Q: The target is a bacterial VapC family toxin from a type II toxin-antitoxin system, and the binder is a nanobody.

Target: MKYLLDTHTYLWILFEPENLSKKVLRIVENSENELYMSVASSWEMIIKFKIGKLNLRHSPAKIISESLVAIDCKILEITMAHTFGLLNLPDLHKDPFDRILVCQSNHEKLPIITKDSLITQYKVNAIW

Starting design: EVQLLESGGGLVQPGGSLRLSCAASGFTFDFPRMSWVRQAPGKGPEWVSAISDYEGKTDYADSVKGRFTISRDNSKNTLYLQMNSLRAEDTAVYYCAKRYIVGRRIKEYRGQGTLVTVSS

Predicted starting complex, target first:
């Protein structure tokens, strides 16, 4: 099975796995599942690190690069088709990173693993 | 390999203070969340406190709030627990703990522990 991680889920897998539900933990620990991290999440993490809202002991670039290997996480690039999906996405909230993740999840048919109630308000296959 | 070494335990009178240290090494990348767990003789383990650098959060069990302070020194890769107003019920072996993912499995390392005895 293939799954898209939202940014908080990705960080929880790395640093605070006790915040994962039993269902999500089971998905993560099954090596037959493929986990994807969007470039959008990398972008969000870098912004938050630079403005002081994400405290990391190492640069986000180092953490992301090493974790992709350590947890066998794949990168999902942002494509033009993903951005075009925003045209028809309702304006339910303003977080551009959440909104592009919803579009990627729908376009790539990747269930998104998220606890964020704002993301689940969209028509998206959300898992928690 | 991950290694955790606790120190700073000892015998102290009620109302006294101790500062525990945990030296950590052997990481391939930094895990920002670390915690203290204690185990009194004949009892199960009890979570005490955690610190996570990535969102600047500290957390405490209700039984120790206001008396214990968790901190870390990133330059020394060392976790601390400042314990004030100690009580007899705080007597336990104290472990520092770190969670990390190995091959997509979540593991928890604990050190050997340091004994804190609170008695007259």
């Amino acid at each position: 099975m293939k799954y898209l991680l939202d940014t908080h889920t990705y960080l929880w897998i790395l640093f605070e796995p006790e915040n994962l539900s039993k269902k999500v933990l089971r998905i993560v620990e099954n090596s037959e599942n493929e986990l994807y991290m969007s470039v959008a999440s990398s972008w969000e993490m870098i912004i938050k690190f630079k403005i002081g809202k994400l405290n990391l002991r190492h640069s986000p670039a180092k953490i992301i690069s090493e974790s992709l290997v350590a947890i066998d996480c794949k990168i999902l690039e942002i494509t033009m088709a993903h951005t075009f999906g925003l045209l028809n996405l309702p304006d339910l909230h303003k977080d551009p990173f959440d909104r592009i993740l919803v579009c990627q999840s729908n376009h790539e048919k990747l269930p998104i693993i998220t606890k964020d109630s704002l993301i689940t308000q969209y028509k998206v296959n959300a898992i928690w | 390999e991950v290694q955790l070494l606790e120190s700073g335990g000892g015998l102290v009178q009620p109302g006294g203070s101790l500062r525990l240290s945990c030296a950590a090494s052997g990481f391939t990348f930094d895990f920002p969340r670390m915690s203290w767990v204690r185990q009194a003789p004949g009892k199960g383990p009890e979570w005490v406190s955690a610190i996570s650098d990535y969102e600047g959060k500290t957390d405490y069990a209700d039984s120790v709030k206001g008396r214990f302070t968790i901190s870390r020194d990133n330059s020394k890769n060392t976790l601390y627990l400042q314990m004030n107003s100690l009580r007899a019920e705080d007597t336990a072996v104290y472990y520092c703990a770190k969670r990390y993912i190995v091959g997509r499995r979540i593991k928890e390392y604990r050190g050997q522990g340091t004994l804190v005895t609170v008695s007259s």

How does this design sit on the target?

A: The prediction cannot place it reliably. All structures and outcomes here are computed, not measured. Residues are numbered sequentially along each chain, with no antibody scheme.

Q: With that as the working design, what does R104Y do?

A: Predicted binding is reduced. The edit trades a positive charge in the CDR3 loop for an aromatic ring, but neither design has a dependable pose to explain the loss.

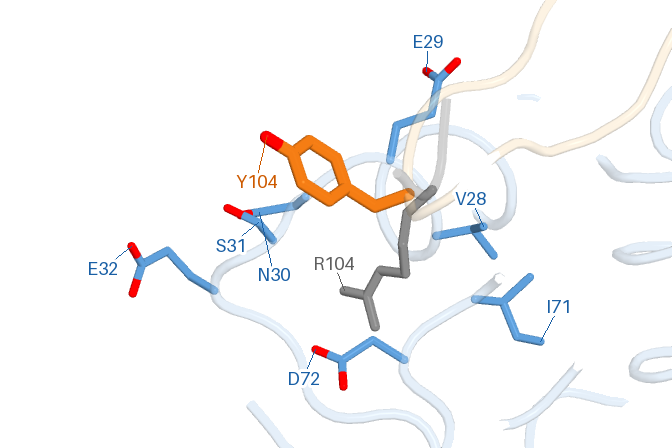
R104Y is shown near target Val28, Ile71 and Asp72, with the old side chain gray, the new one orange and target residues blue. These views use one predicted model apiece and draw its polar contacts as dashes; the discussion ignores those that don't recur across predictions.

Q: What about D30L/D53Q?

A: This mutant comes out behind in the prediction. It removes negative charges from CDR1 and CDR2, but its placement is uncertain and neither edit can be singled out.

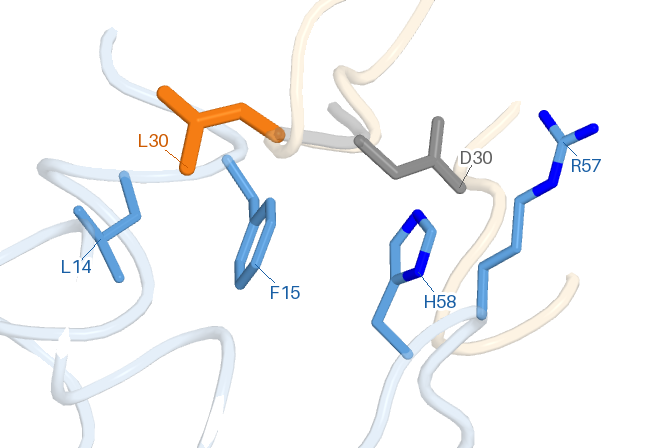
D30L is shown with target Phe15, Arg57 and His58.

Q: And T28V/R104G?

A: It is predicted to bind worse. CDR1 loses a hydroxyl and CDR3 a whole side chain, again with no trustworthy contacts to interpret.

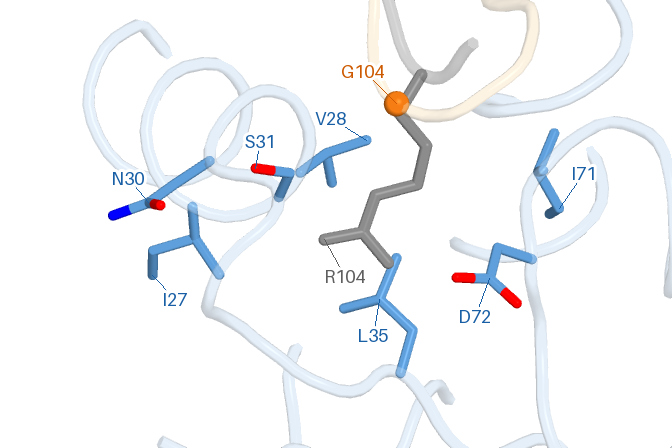
R104G is shown with target Val28, Leu35 and Ile71.

Q: How does E55Y fare?

A: Predicted binding is essentially unchanged. Replacing this CDR2 acid with tyrosine leaves the pose unresolved, and the starting sequence remains the working design.

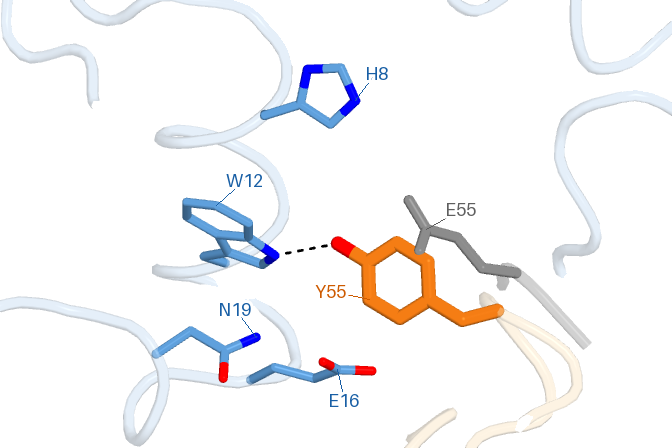
E55Y is shown with target His8, Trp12 and Glu16.

Q: What happens with Y54L/R99K?

A: Predicted binding is improved, and this becomes the working design. A defined pose now appears. In CDR2, Leu54 rests against the target's Glu16 and Leu54. In CDR3, Lys99 lies against target Glu18 and makes a backbone hydrogen bond with it. Leucine may fit where tyrosine is too bulky, while lysine preserves arginine's charge, but the credit cannot be divided between them.

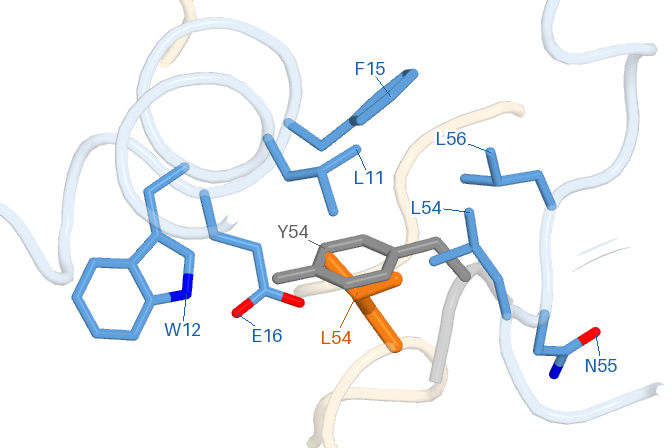
Y54L is shown with target Trp12, Glu16 and Leu54.

Q: From there, what does E55L/R104P do?

A: The mutant is predicted to bind far worse and loses the defined pose. In the working design, binder Glu55 hydrogen-bonds to target His8 and Trp12, despite the like charge of target Glu16 nearby. Binder Arg104 hydrogen-bonds to the target backbone at Val28, Asn30 and Asn33, and leans on target Leu35 and Ile71. Neither new side chain can make such bonds, and proline may also distort CDR3. Either edit or both could be responsible.

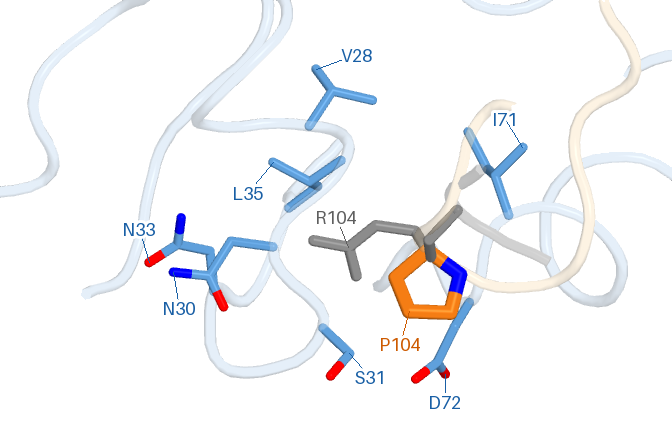
R104P is shown with target Val28, Asn30 and Asn33.

Q: What about S52H/I101M?

A: It scores below the working design. Ser52 in CDR2 hydrogen-bonds to target Glu16, which histidine only grazes. Ile101 in CDR3 touches target Ile13 and Pro17, while methionine keeps just Ile13. Among other shifts, the salt bridge to target Glu18 passes from binder Lys98 to binder Arg33. Both edits give something up, so this mutant cannot assign the cause.

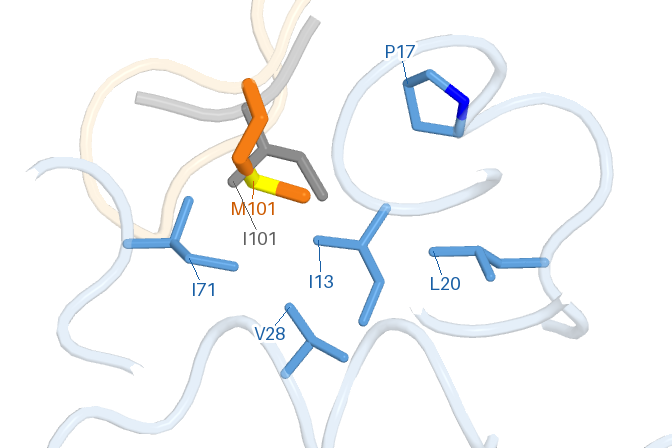
I101M is shown with target Ile13 and Pro17.

Q: How does R104K compare?

A: Predicted binding is reduced. Lysine keeps the hydrogen bond to the backbone of target Asn33, but loses those to Val28 and Asn30 and the packing against Leu35 and Ile71. A new salt bridge between binder Asp30 and target Arg57 does not make up the difference. Charge alone seems insufficient, probably because arginine's broad guanidinium group can reach several backbone carbonyls at once.

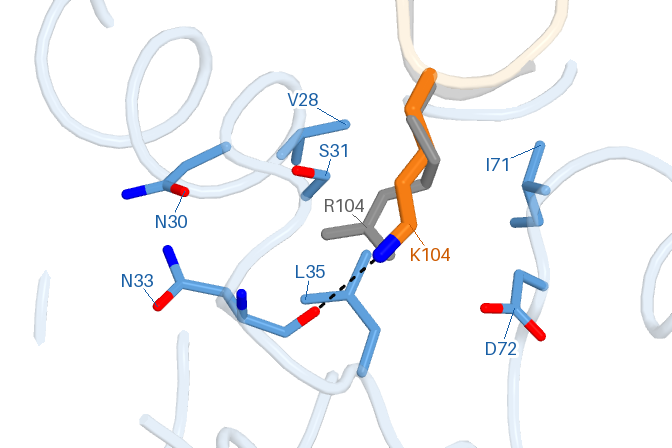
R104K is shown with target Val28, Asn30, Asn33 and Leu35.

Q: And P32A?

A: It comes out about level in the prediction and is not kept. Pro32 in CDR1 sits against target Phe15, which alanine hardly reaches. Binder Thr28, Asp30 and Phe31 gain contacts with target His58, Arg57 and Phe15 respectively, while CDR3 loses interactions with target Glu18 and Glu29. The gains and losses may cancel.

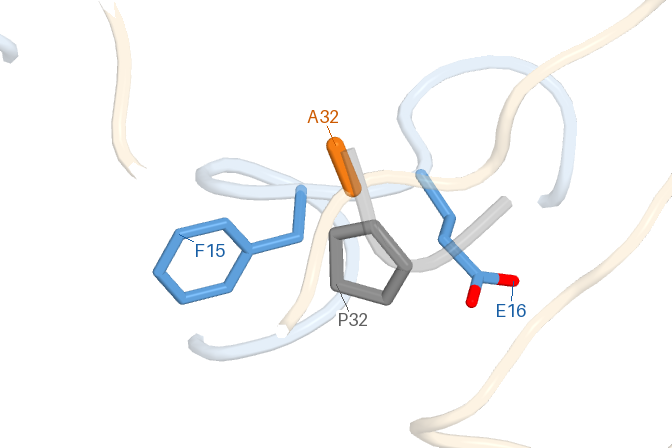
P32A is shown with target Phe15 and Glu16.

Q: What does R104W do?

A: This mutant is predicted to bind worse. Tryptophan spreads over target Val28, Glu29, Ser31, Leu35 and Asp72, but makes none of arginine's hydrogen bonds to the backbone. Elsewhere the binder gains contacts at target Arg57 and His58 and loses some at Glu18. Bulk appears to be a poor substitute for those bonds.

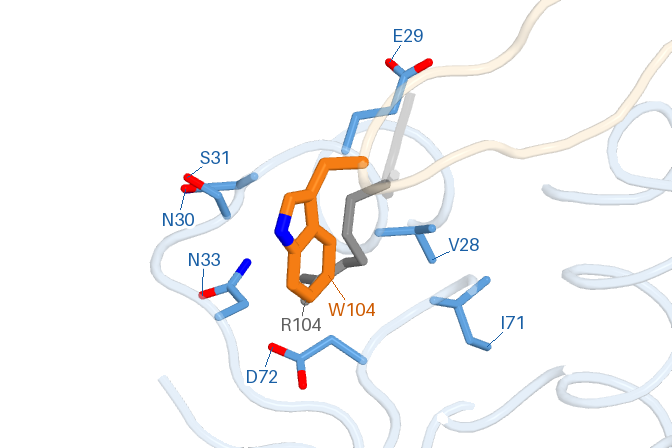
R104W is shown with target Val28, Glu29, Ser31 and Asp72.

Q: What about S52H alone?

A: It comes out behind the working design in the prediction. The hydrogen bond to target Glu16 disappears again, and salt bridges rearrange around target Glu18 and Arg57. Serine's small hydroxyl probably meets the carboxylate where a ring cannot. S52H is therefore enough to cause a loss, while the effect of I101M alone stays unknown.

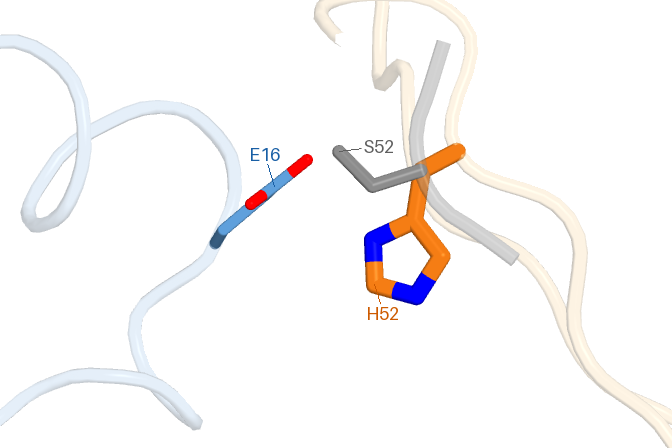
S52H is shown with target Glu16.

Q: How does I101V fare?

A: Predicted binding is about the same, so binder Ile101 stays. Valine, a carbon shorter, touches target Leu14 in place of Ile13 and Pro17. One hydrophobic contact apparently serves about as well as another here.

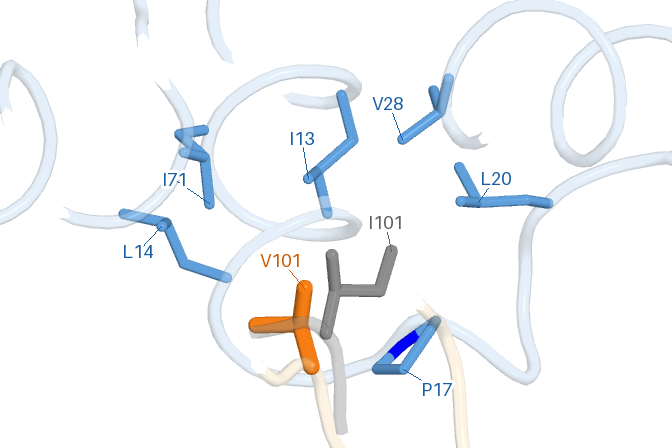
I101V is shown with target Ile13, Leu14 and Pro17.

Q: And P32G?

A: The mutant is predicted to bind better and becomes the working design. Glycine itself only brushes target Phe15 and Glu16, giving up proline's packing on Phe15. However, binder Phe29 now meets target Phe15, binder Asp30 meets target Arg57, and binder Asp53 gains a backbone hydrogen bond with target Glu16. Target Glu18 loses its salt bridge to binder Lys98 and its hydrogen bond to binder Lys99. Since alanine is neutral here, glycine's extra backbone freedom may be what lets the neighbouring residues settle more favorably.

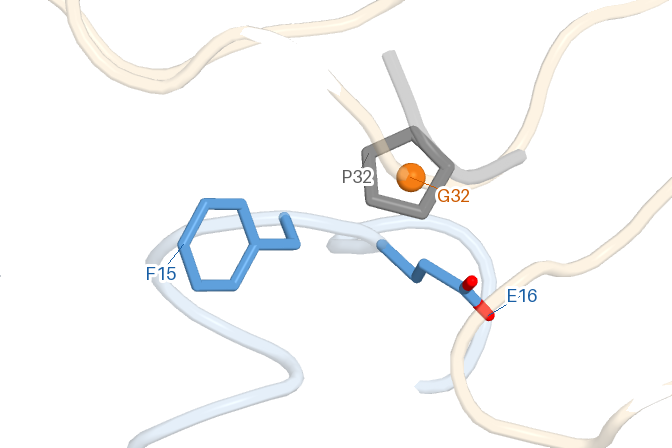
P32G is shown with target Phe15 and Glu16.

Q: What happens with I106L?

A: It comes out ahead in the prediction and is carried forward. Both versions of this CDR3 residue nestle against target Pro17 and Leu25 and make a backbone hydrogen bond with target Glu29, so the local contacts do not explain the gain. Nearby, binder Arg104 adds a salt bridge to target Asp72, and binder Ile101 loses touch with target Ile71. Leucine's different branching may adjust the loop in Arg104's favor.

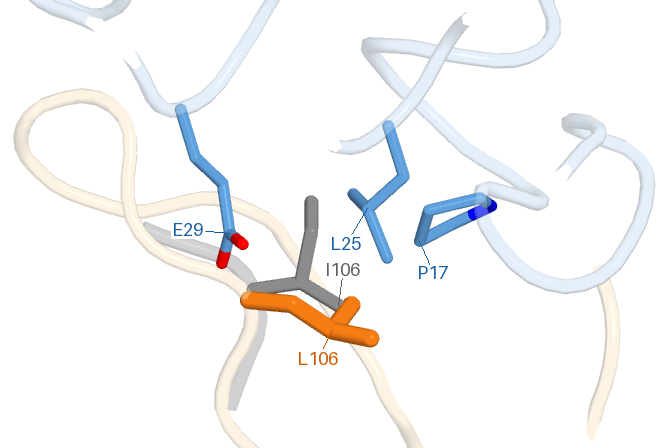
I106L is shown with target Pro17, Leu25 and Glu29.

Q: What about F31Y/R104S?

A: Predicted binding is greatly reduced. In CDR1, tyrosine keeps phenylalanine's contacts with target Phe15, Asn55 and Leu56 but loses Arg57. Serine scarcely reaches target Val28 and Glu29, and forfeits arginine's hydrogen bonds, packing and salt bridge. That suggests R104S is costly, though this mutant does not separate the edits.

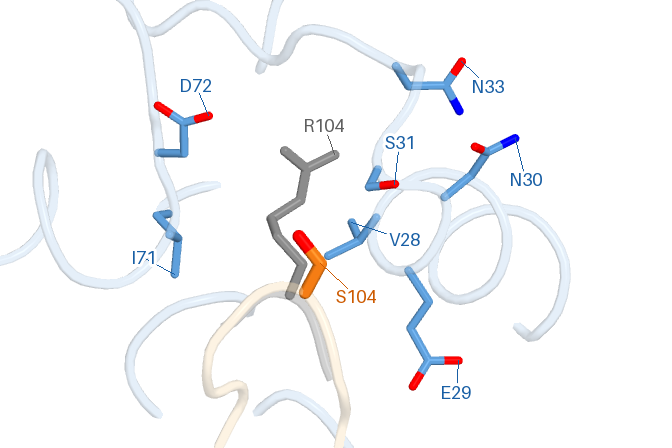
R104S is shown with target Val28, Glu29, Ile71 and Asp72.

Q: How does F31W compare?

A: It scores below the working design. Binder Phe31 lies against target Phe15, Asn55, Leu56 and Arg57, whereas tryptophan finds no lasting contact. In CDR2, Asp53 also loses its hydrogen bond with target Glu16, and Leu54 its contact with target Trp12. The larger ring probably fits poorly and disturbs the adjacent loop.

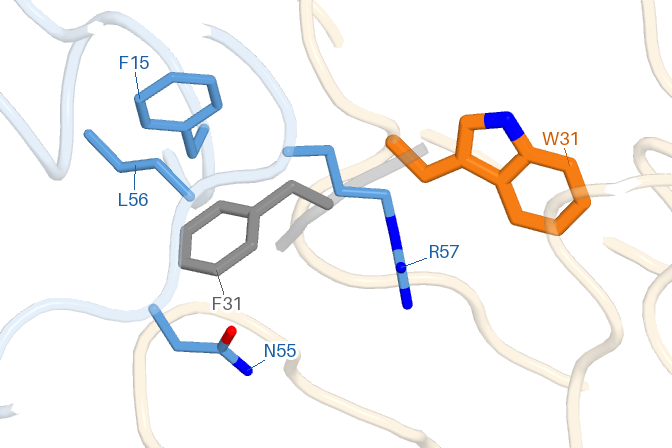
F31W is shown with target Phe15, Asn55, Leu56 and Arg57.

Q: Which design is best overall?

A: The one carrying P32G/Y54L/R99K/I106L. It is predicted to bind far better than the start, with a confidently modelled interface.

Final design: EVQLLESGGGLVQPGGSLRLSCAASGFTFDFGRMSWVRQAPGKGPEWVSAISDLEGKTDYADSVKGRFTISRDNSKNTLYLQMNSLRAEDTAVYYCAKKYIVGRRLKEYRGQGTLVTVSS

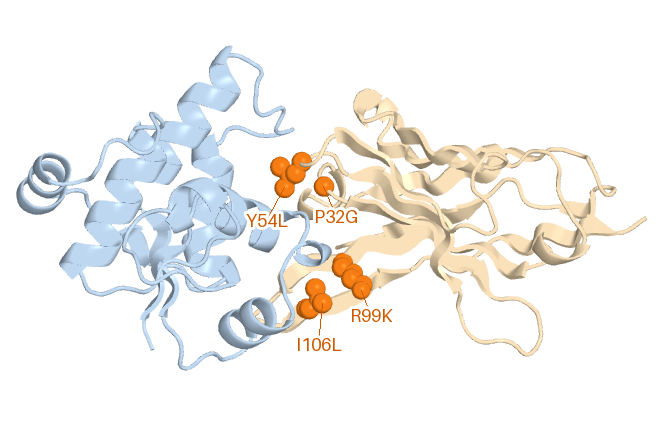
The final complex is shown with the target pale blue, the binder pale orange and the side chains that differ from the start as orange spheres.

Q: What does this target want from a binder?

A: In CDR3, the predictions favor arginine at 104, bonding to the target backbone at Val28, Asn30 and Asn33 and pairing with target Asp72. Beside it they favor aliphatic side chains, isoleucine or valine at 101 and leucine at 106, for the hydrophobic target surface around Ile13, Pro17 and Leu25.

In CDR1, they favor phenylalanine at 31, against target Phe15 and Asn55 through Arg57, followed by glycine at 32. Binder Arg33 and the CDR2 residues Ser52, Asp53 and Leu54 gather around target Glu16, although the benefit of Leu54 is seen only together with binder Lys99, which touches target Glu18.

The predictions argue against replacing binder Arg104, even with another positive residue or a large ring, and against histidine at 52 or tryptophan at 31.